Side-chain replacements in a minibinder against a PsbP C-terminal domain-containing protein

Target, a PsbP C-terminal domain-containing protein from Burkholderiaceae: MIPRLTFQRLLWSSAIVLAFAASPCTLQAAKSALATTRQAATPEMNPPGDIPDTQVFVTYRPPAGFSLEVPEGWARTDRRDGTRFADKYNVVEISVAPAASAPTVSSVTAREATELARTGHAIRIGDIKSVGLRSGAAVLVTYTSNSEPNPVTNKQLRLEHHRYLIYLGGILATLDLSAPLGADNADQWNLMANSFQWR

Starting minibinder, 77 residues: SDAELAFVALMYLYRAARENDAIDSDELGSFRSRFRRYAERNASSESLRRAAERPSPSIRSVSDAKRILDRILSSSQ

Here is the predicted structure of the unmutated complex.
């Protein structure tokens, strides 16, 4: 089901969505209810998730027309429209897709964050805000989720995420950074987010 | 316009790539990056929005979409 064109047509039917937005209390409750209906599992323990200060970063420059500094030595998994770099529960994921318009706080709230909450694992949306990156304006979604169960113990961890939506020339890049909740990665995450460049 | 037609063709390739193995990842990436560079100089956000909102032209296959993209993107550079 690839309803992006249909989804964008439904934006012009967004009189229904705007009617819900005309009742802000109802909209806030609906967003909270969506996050709440996927009740967060209680993780047993949060292991350390700090990226070491000695972590080496290397330039990742795929044919998709961008570059990004990524942690050297992390496990890489390729997909058709993106790549995932992971070390235990620390993940950097980058993907690209065509999109008709630049993301805004309003459009991301209505579409990308709603879809994330609907399809993700125990999602709780935090902030959705405009930010300035070296590559230009972006929208940042902060959220938490549950990890996949550990294959040995079946236990899950609570993860924190920063998701950046970065747009240029009809192409949307989505950069998702995640780690165990409470990890201190602000400097490393800022380094990676600000290293993104359209090529 | 050429930019609108190229965008519709690229969206067709992206949908095809998700549904099957009709286009390889490197080739898809090449069309995306070439389109982005083209669109920076040749499209407005309004024109891309219009293209996404209207019924697509008669693009019926991956090879149609590739041919359109190659034609438009090669003539610009």
């Amino acid at each position: 089901m690839i309803p992006r064109l249909t989804f964008q047509r439904l934006l012009w039917s967004s009189a229904i969505v705007l009617a819900f937005a005309a009742s802000p209390c109802t909209l806030q409750a609906a967003k909270s209810a969506l996050a709440t209906t996927r009740q967060a599992a209680t993780p047993e323990m949060n292991p350390p998730g700090d990226i070491p200060d000695t972590q080496v970063f290397v330039t990742y420059r795929p044919p998709a027309g961008f570059s990004l500094e990524v942690p050297e030595g992390w496990a890489r998994t390729d997909r058709r429209d993106g790549t995932r770099f992971a070390d235990k529960y620390n993940v950097v994921e980058i993907s690209v897709a065509p999109a008709a318009s630049a993301p805004t706080v309003s459009s991301v709230t209505a579409r990308e964050a709603t879809e994330l909450a609907r399809t993700g694992h125990a999602i709780r949306i935090g902030d959705i805000k405009s930010v300035g990156l070296r590559s230009g304006a972006a929208v940042l979604v902060t959220y938490t989720s549950n990890s996949e169960p550990n294959p040995v113990t079946n236990k899950q961890l609570r993860l924190e995420h920063h998701r950046y939506l970065i747009y240029l020339g009809g192409i949307l890049a989505t950069l998702d950074l995640s780690a165990p909740l409470g990890a201190d990665n602000a400097d490393q995450w800022n380094l990676m987010a600000n290293s993104f460049q359209w090529r | 316009s050429d930019a609108e037609l190229a965008f519709v063709a690229l969206m067709y390739l992206y949908r095809a790539a998700r549904e099957n193995d009709a286009i390889d990842s490197d080739e898809l990436g090449s069309f995306r990056s070439r389109f982005r560079r083209y669109a920076e100089r040749n499209a407005s956000s309004e024109s891309l929005r219009r293209a996404a909102e209207r019924p697509s032209p008669s693009i019926r296959s991956v090879s149609d979409a590739k041919r359109i993209l190659d034609r438009i993107l090669s003539s610009s550079q």

The site combines target strands carrying V96, A97, P98, L168 and I171 with loops around P63, R80, D81, A100, G169, W198 and R199. Binder helix 1 lies across P98, the following loop meets R80, and helix 2 reaches from P63 to L168. All structures and outcomes here are computed predictions, plausible but unchecked by experiment. Each design is built on and compared with the reference, the best design so far.

The first design combines M11A in helix 1 with R36N in helix 2. M11 rests on target P98, while R36 lies against target L168, G169, I171 and W198 and hydrogen-bonds to the R199 backbone. The pair ranks far worse, and no reliable complex emerges. Shortening both side chains probably removes too much contact surface, though their shares cannot be separated.

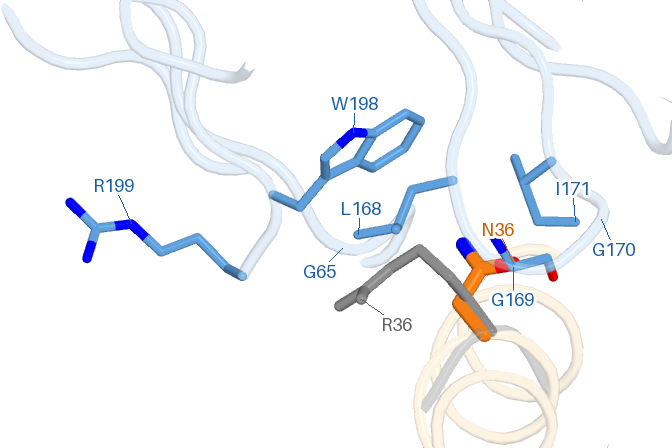
R36N overlaid on the reference pose near target L168, I171 and W198, with the old side chain gray, the new one orange and target residues blue. Only one of the repeated predictions is pictured each time, with dashes for its possible hydrogen bonds; the description keeps to bonds found in a majority of the models.

R54E reverses the charge of a binder loop residue that has no stable contact with the target. It ranks worse. E54 makes none either, so the contacts do not explain the loss.

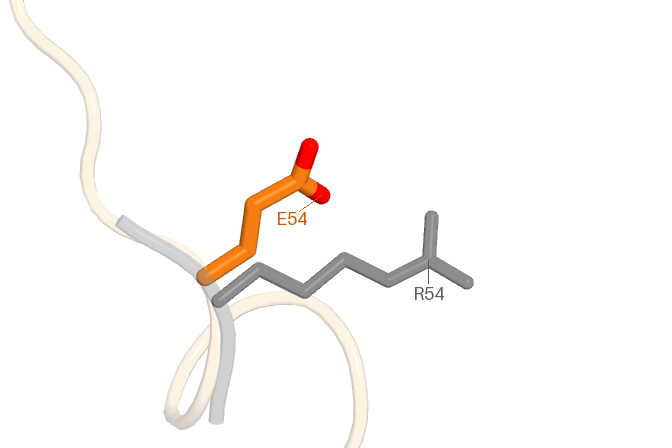
R54E, with the old binder overlaid on the new pose and no target residue close enough to draw.

R15L and D21K come together. R15 in helix 1 has no lasting partner, whereas loop residue D21 forms a salt bridge with target R80. Binding is predicted to be much weaker, and the binder cannot be placed with confidence. Repulsion between K21 and target R80 is a likely cause, but R15L may contribute.

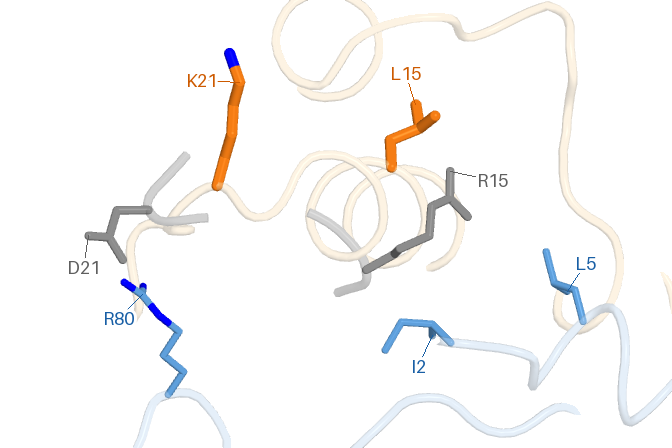
D21K and R15L overlaid on the reference pose, with target I2, L5 and R80.

E40K replaces a helix 2 glutamate that leans on target L168. This design ranks far worse. K40 keeps no regular contact, and binder R36 loses target G169. A further positive charge near binder R36 and R37 may unsettle this end of the helix.

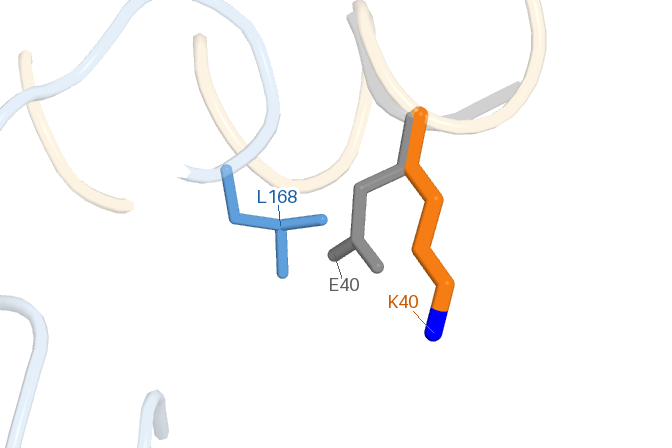
E40K beside target L168.

Y14W is paired with R36N. Y14 in helix 1 hydrogen-bonds to target D81 and covers A97 and P98, while R36 spans the target patch around L168 and W198. The design ranks far worse and yields no trustworthy pose. Both designs containing R36N fare alike, which casts suspicion on losing the arginine, although neither isolates it and tryptophan also lacks the tyrosine hydroxyl.

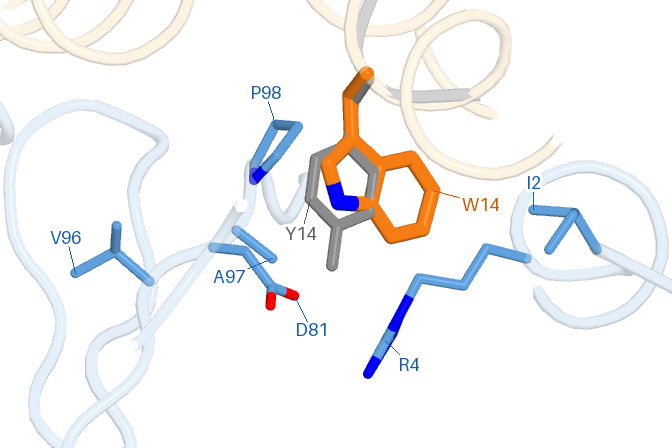
Y14W overlaid on the reference pose near target D81, A97 and P98.

S30E changes a helix 2 serine that grazes target P63. It ranks better and becomes the reference. E30 also only grazes P63, so the contacts offer no clear reason; glutamate's greater preference for helices may help.

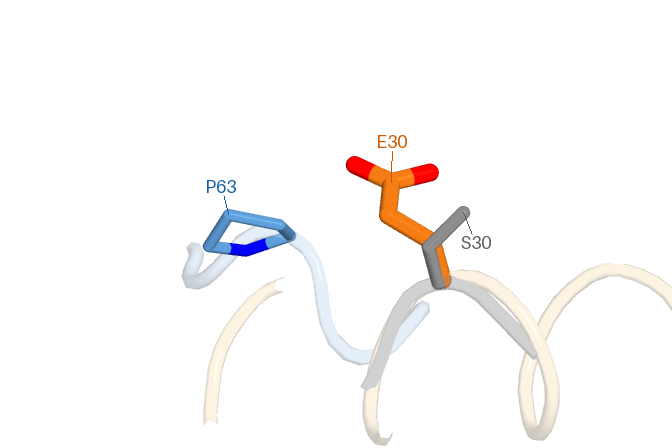
S30E beside target P63.

The next design carries E40T and S45P. E40 sits against target L168, and S45 in helix 3 brushes target A100. It is predicted to bind more tightly, and both replacements are kept. T40 lightly touches target L168 and G169, and P45 still brushes A100, so added packing is not an evident cause. An uncharged side chain may suit the leucine's surroundings, or proline may steady the beginning of helix 3.

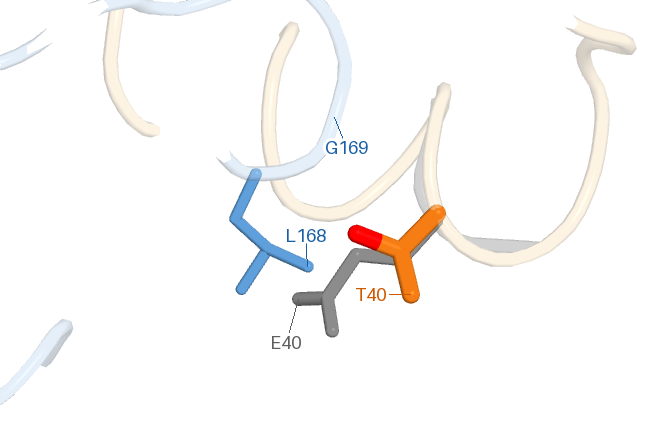
E40T with target L168 and G169.

R32M accompanies R49K. R32 in helix 2 lies on target V96 and I171, and R49 in helix 3 skims target A100 and S101. The pair ranks better and becomes the reference. M32 keeps the old partners and adds target A97 and P98, while K49 stays peripheral. Binder Y14 regains its hydrogen bond to target D81, absent in the preceding reference, and binder D26 meets target P63, though binder S33 loses a hydrogen bond to the target G65 backbone. A flexible, nonpolar methionine plausibly suits this hydrophobic patch better than arginine, but its effect is not isolated.

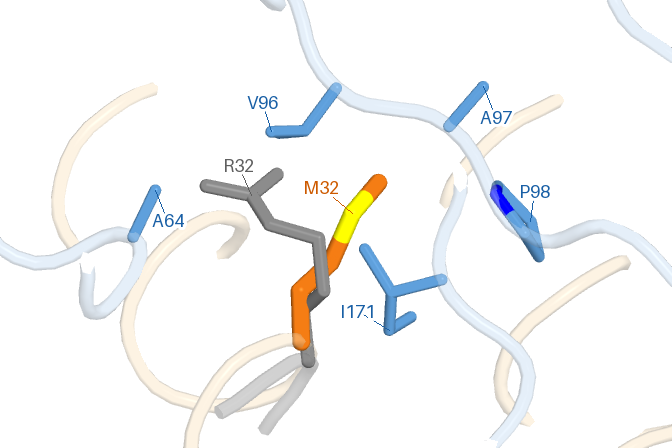
R32M among target V96, A97, P98 and I171.

R18E reverses a helix 1 charge with no persistent target partner. The ranking hardly moves, and the reference stays. E18 finds no partner either, consistent with a position outside the working interface.

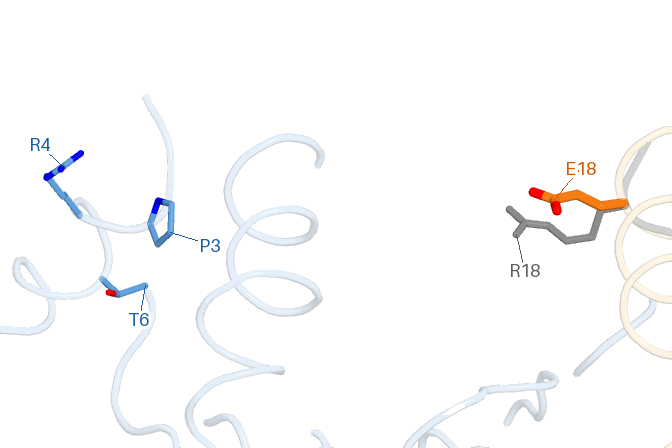
R18E with target P3, R4 and T6.

Y14F and M32W alter both sides of the contact with target A97 and P98. Y14 also bonds to target D81, and M32 also touches target V96 and I171. Predicted binding is far weaker. F14 retains A97 and P98 but loses D81, while W32 touches only target A64 and I171. The missing hydroxyl and the bulky indole may both contribute.

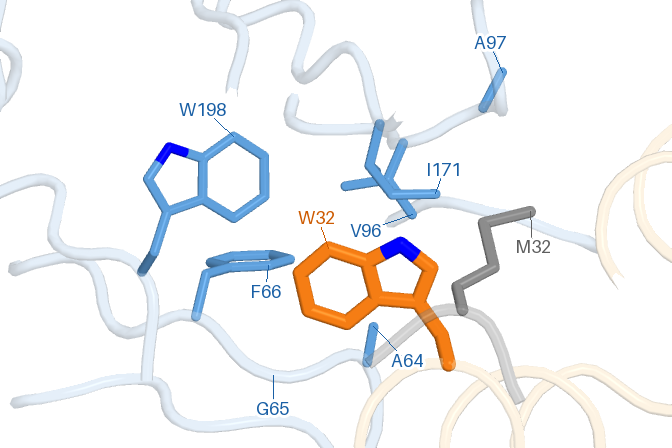
M32W near target A64, V96, A97 and I171.

N20G removes a binder loop side chain that makes no regular target contact. The design ranks about the same and is not kept. G20 just reaches target R80, and binder D21 loses its salt bridge to that residue. The bridge may therefore be dispensable, even if a positive charge at position 21 is unwelcome.

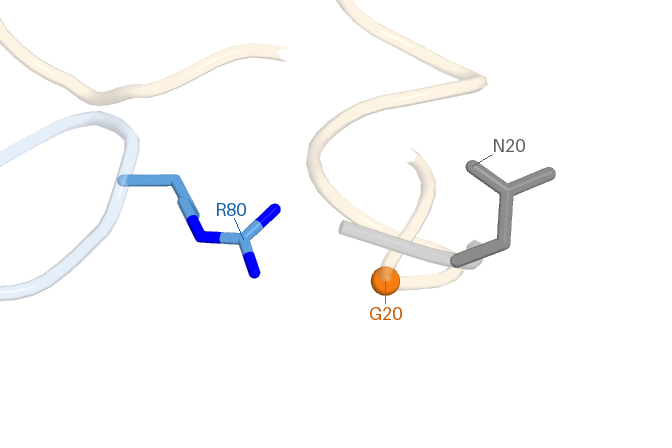
N20G beside target R80.

M32F comes with T40L. M32 covers target V96 through P98 and I171, and T40 rests on target L168 in the current reference. Predicted binding is essentially unchanged, so the reference holds. F32 keeps the same partners, and L40 lies against target L168 and G169. Both places appear to accept other nonpolar side chains, unless opposite effects cancel.

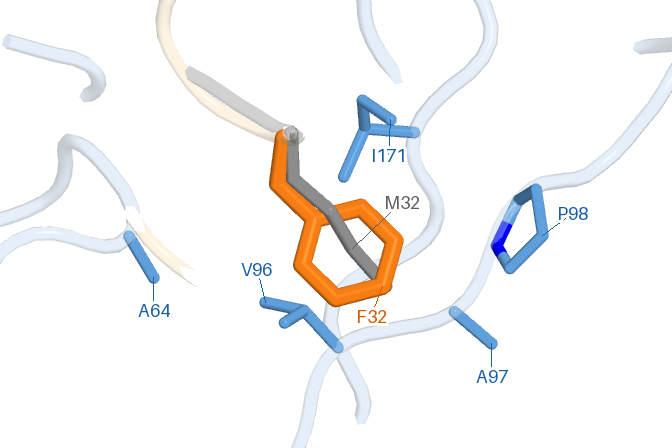
M32F among target V96, A97, P98 and I171.

M32W now appears alone, replacing the methionine on that same hydrophobic patch. It ranks worse. Yet W32 keeps methionine's partners and adds target A64, binder R18 gains a salt bridge to target D81, and binder F35 reaches target I171. These contacts do not explain the loss; tryptophan may be too large to sit comfortably. The drop is larger when Y14F is also present, suggesting that the Y14 hydroxyl matters, at least alongside W32.

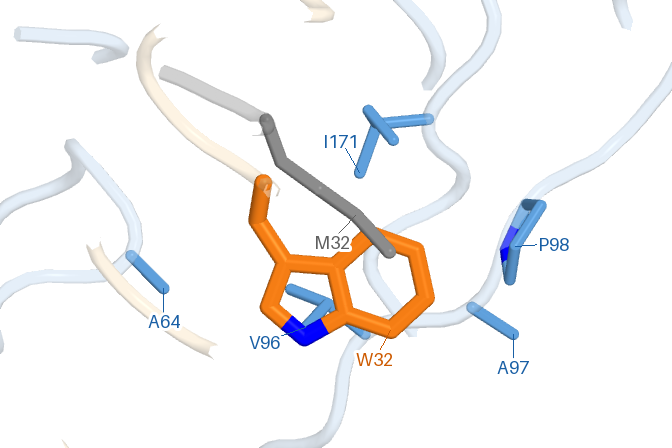
M32W with target A64, V96, A97, P98 and I171.

M11L and K49A change a residue resting on target P98 and another grazing target A100 and S101. They rank level with the reference and are not carried forward. L11 still covers P98, and A49 grazes A100. Leucine seems an adequate nonpolar substitute, and the lysine appears to add little.

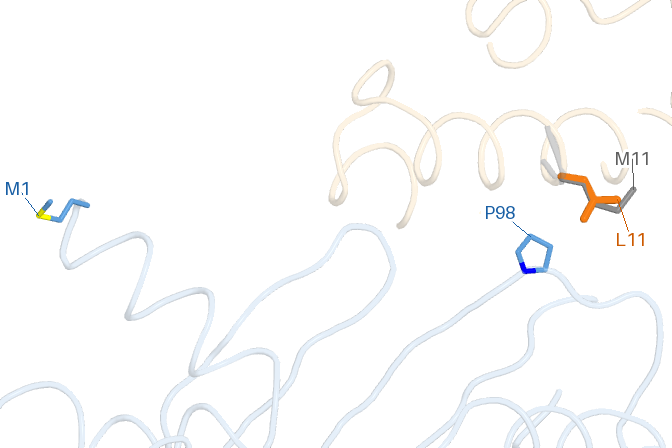
M11L with target M1 and P98.

D24S removes a binder loop charge that has no stable target contact. There is no appreciable change in rank, and the reference remains. S24 is likewise unengaged, which probably accounts for the tolerance.

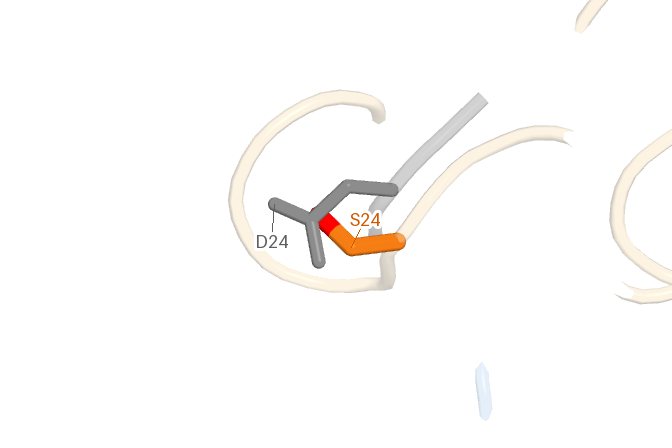
D24S, with no target residue near enough to draw.

Y14Q is combined with K49N. Y14 bonds to target D81 and covers A97 and P98, while K49 skims target A100 and S101. The design is predicted to bind about as tightly as the reference, which stays. Q14 preserves the hydrogen bond and the contact with A97 and P98, N49 remains marginal, and binder R18 gains a salt bridge to D81. Hydrogen bonding may matter more than an aromatic ring at position 14, though the new bridge could be compensating.

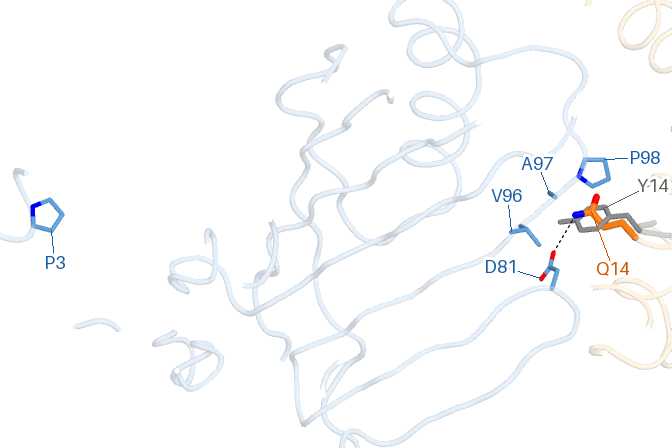
Y14Q near target D81, A97 and P98.

S25A and S33A remove hydroxyls from helix 2. S25 lies against target R80, and S33 lightly touches target P63, A64 and G65. The rank is much the same, and neither replacement is kept. A25 still meets R80 and A33 settles on A64, so neither hydroxyl seems essential.

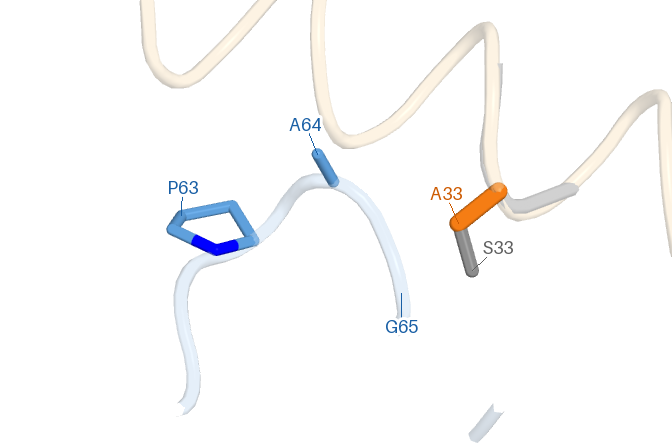
S33A with target P63, A64 and G65.

E30F replaces the glutamate that, in the current reference, rests on target P63. It ranks about equally and is not adopted. F30 only brushes P63. Since such different side chains fare alike, a specific interaction of the glutamate charge seems unlikely.

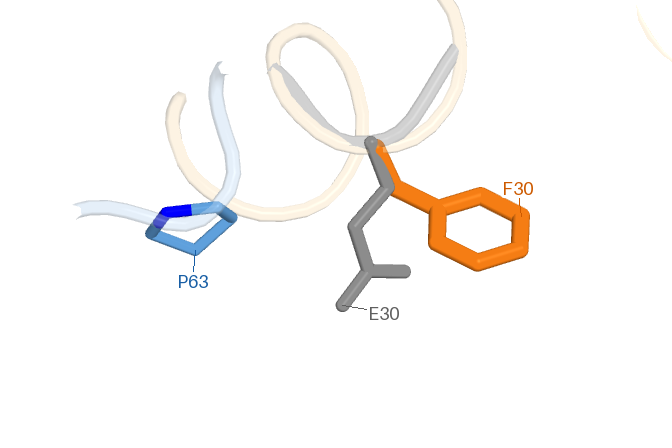
E30F beside target P63.

The best design carries S30E, R32M, E40T, S45P and R49K. It ranks far better than the start, and its interface is predicted with confidence.

Final minibinder: SDAELAFVALMYLYRAARENDAIDSDELGEFMSRFRRYATRNASPESLKRAAERPSPSIRSVSDAKRILDRILSSSQ

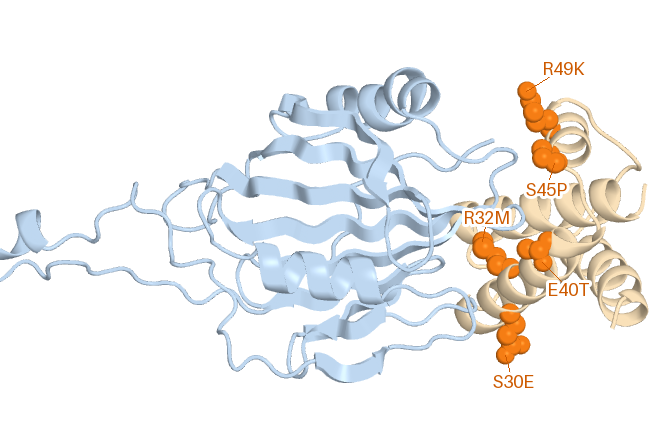
The whole final complex, with the target pale blue, the binder pale orange and side chains that differ from the start as orange spheres.

The predictions favor a binder that covers target P98 with the nonpolar surfaces of F7, L10, M11 and Y14, with leucine apparently acceptable at position 11. Binder position 14 does best when it also hydrogen-bonds to target D81, as tyrosine or glutamine can. Position 32 favors methionine, or apparently phenylalanine, against target V96 through P98 and I171. Further along helix 2, the favored designs keep R36 across target L168, G169, I171 and W198, keep R37 bonded to the target R199 backbone, and place an uncharged threonine or leucine at position 40. Aspartate at binder position 21 complements target R80, and glutamate or phenylalanine serves at position 30. Positions 18, 20, 24, 25, 33 and 49 appear tolerant of the replacements tried.

The predictions disfavor tryptophan at binder position 32, lysine at 40 and glutamate at 54, even though that last position makes no lasting target contact. On the less certain evidence of paired replacements, they also argue against shortening R36, losing the hydrogen bond at position 14, or facing target R80 with a positive charge at position 21.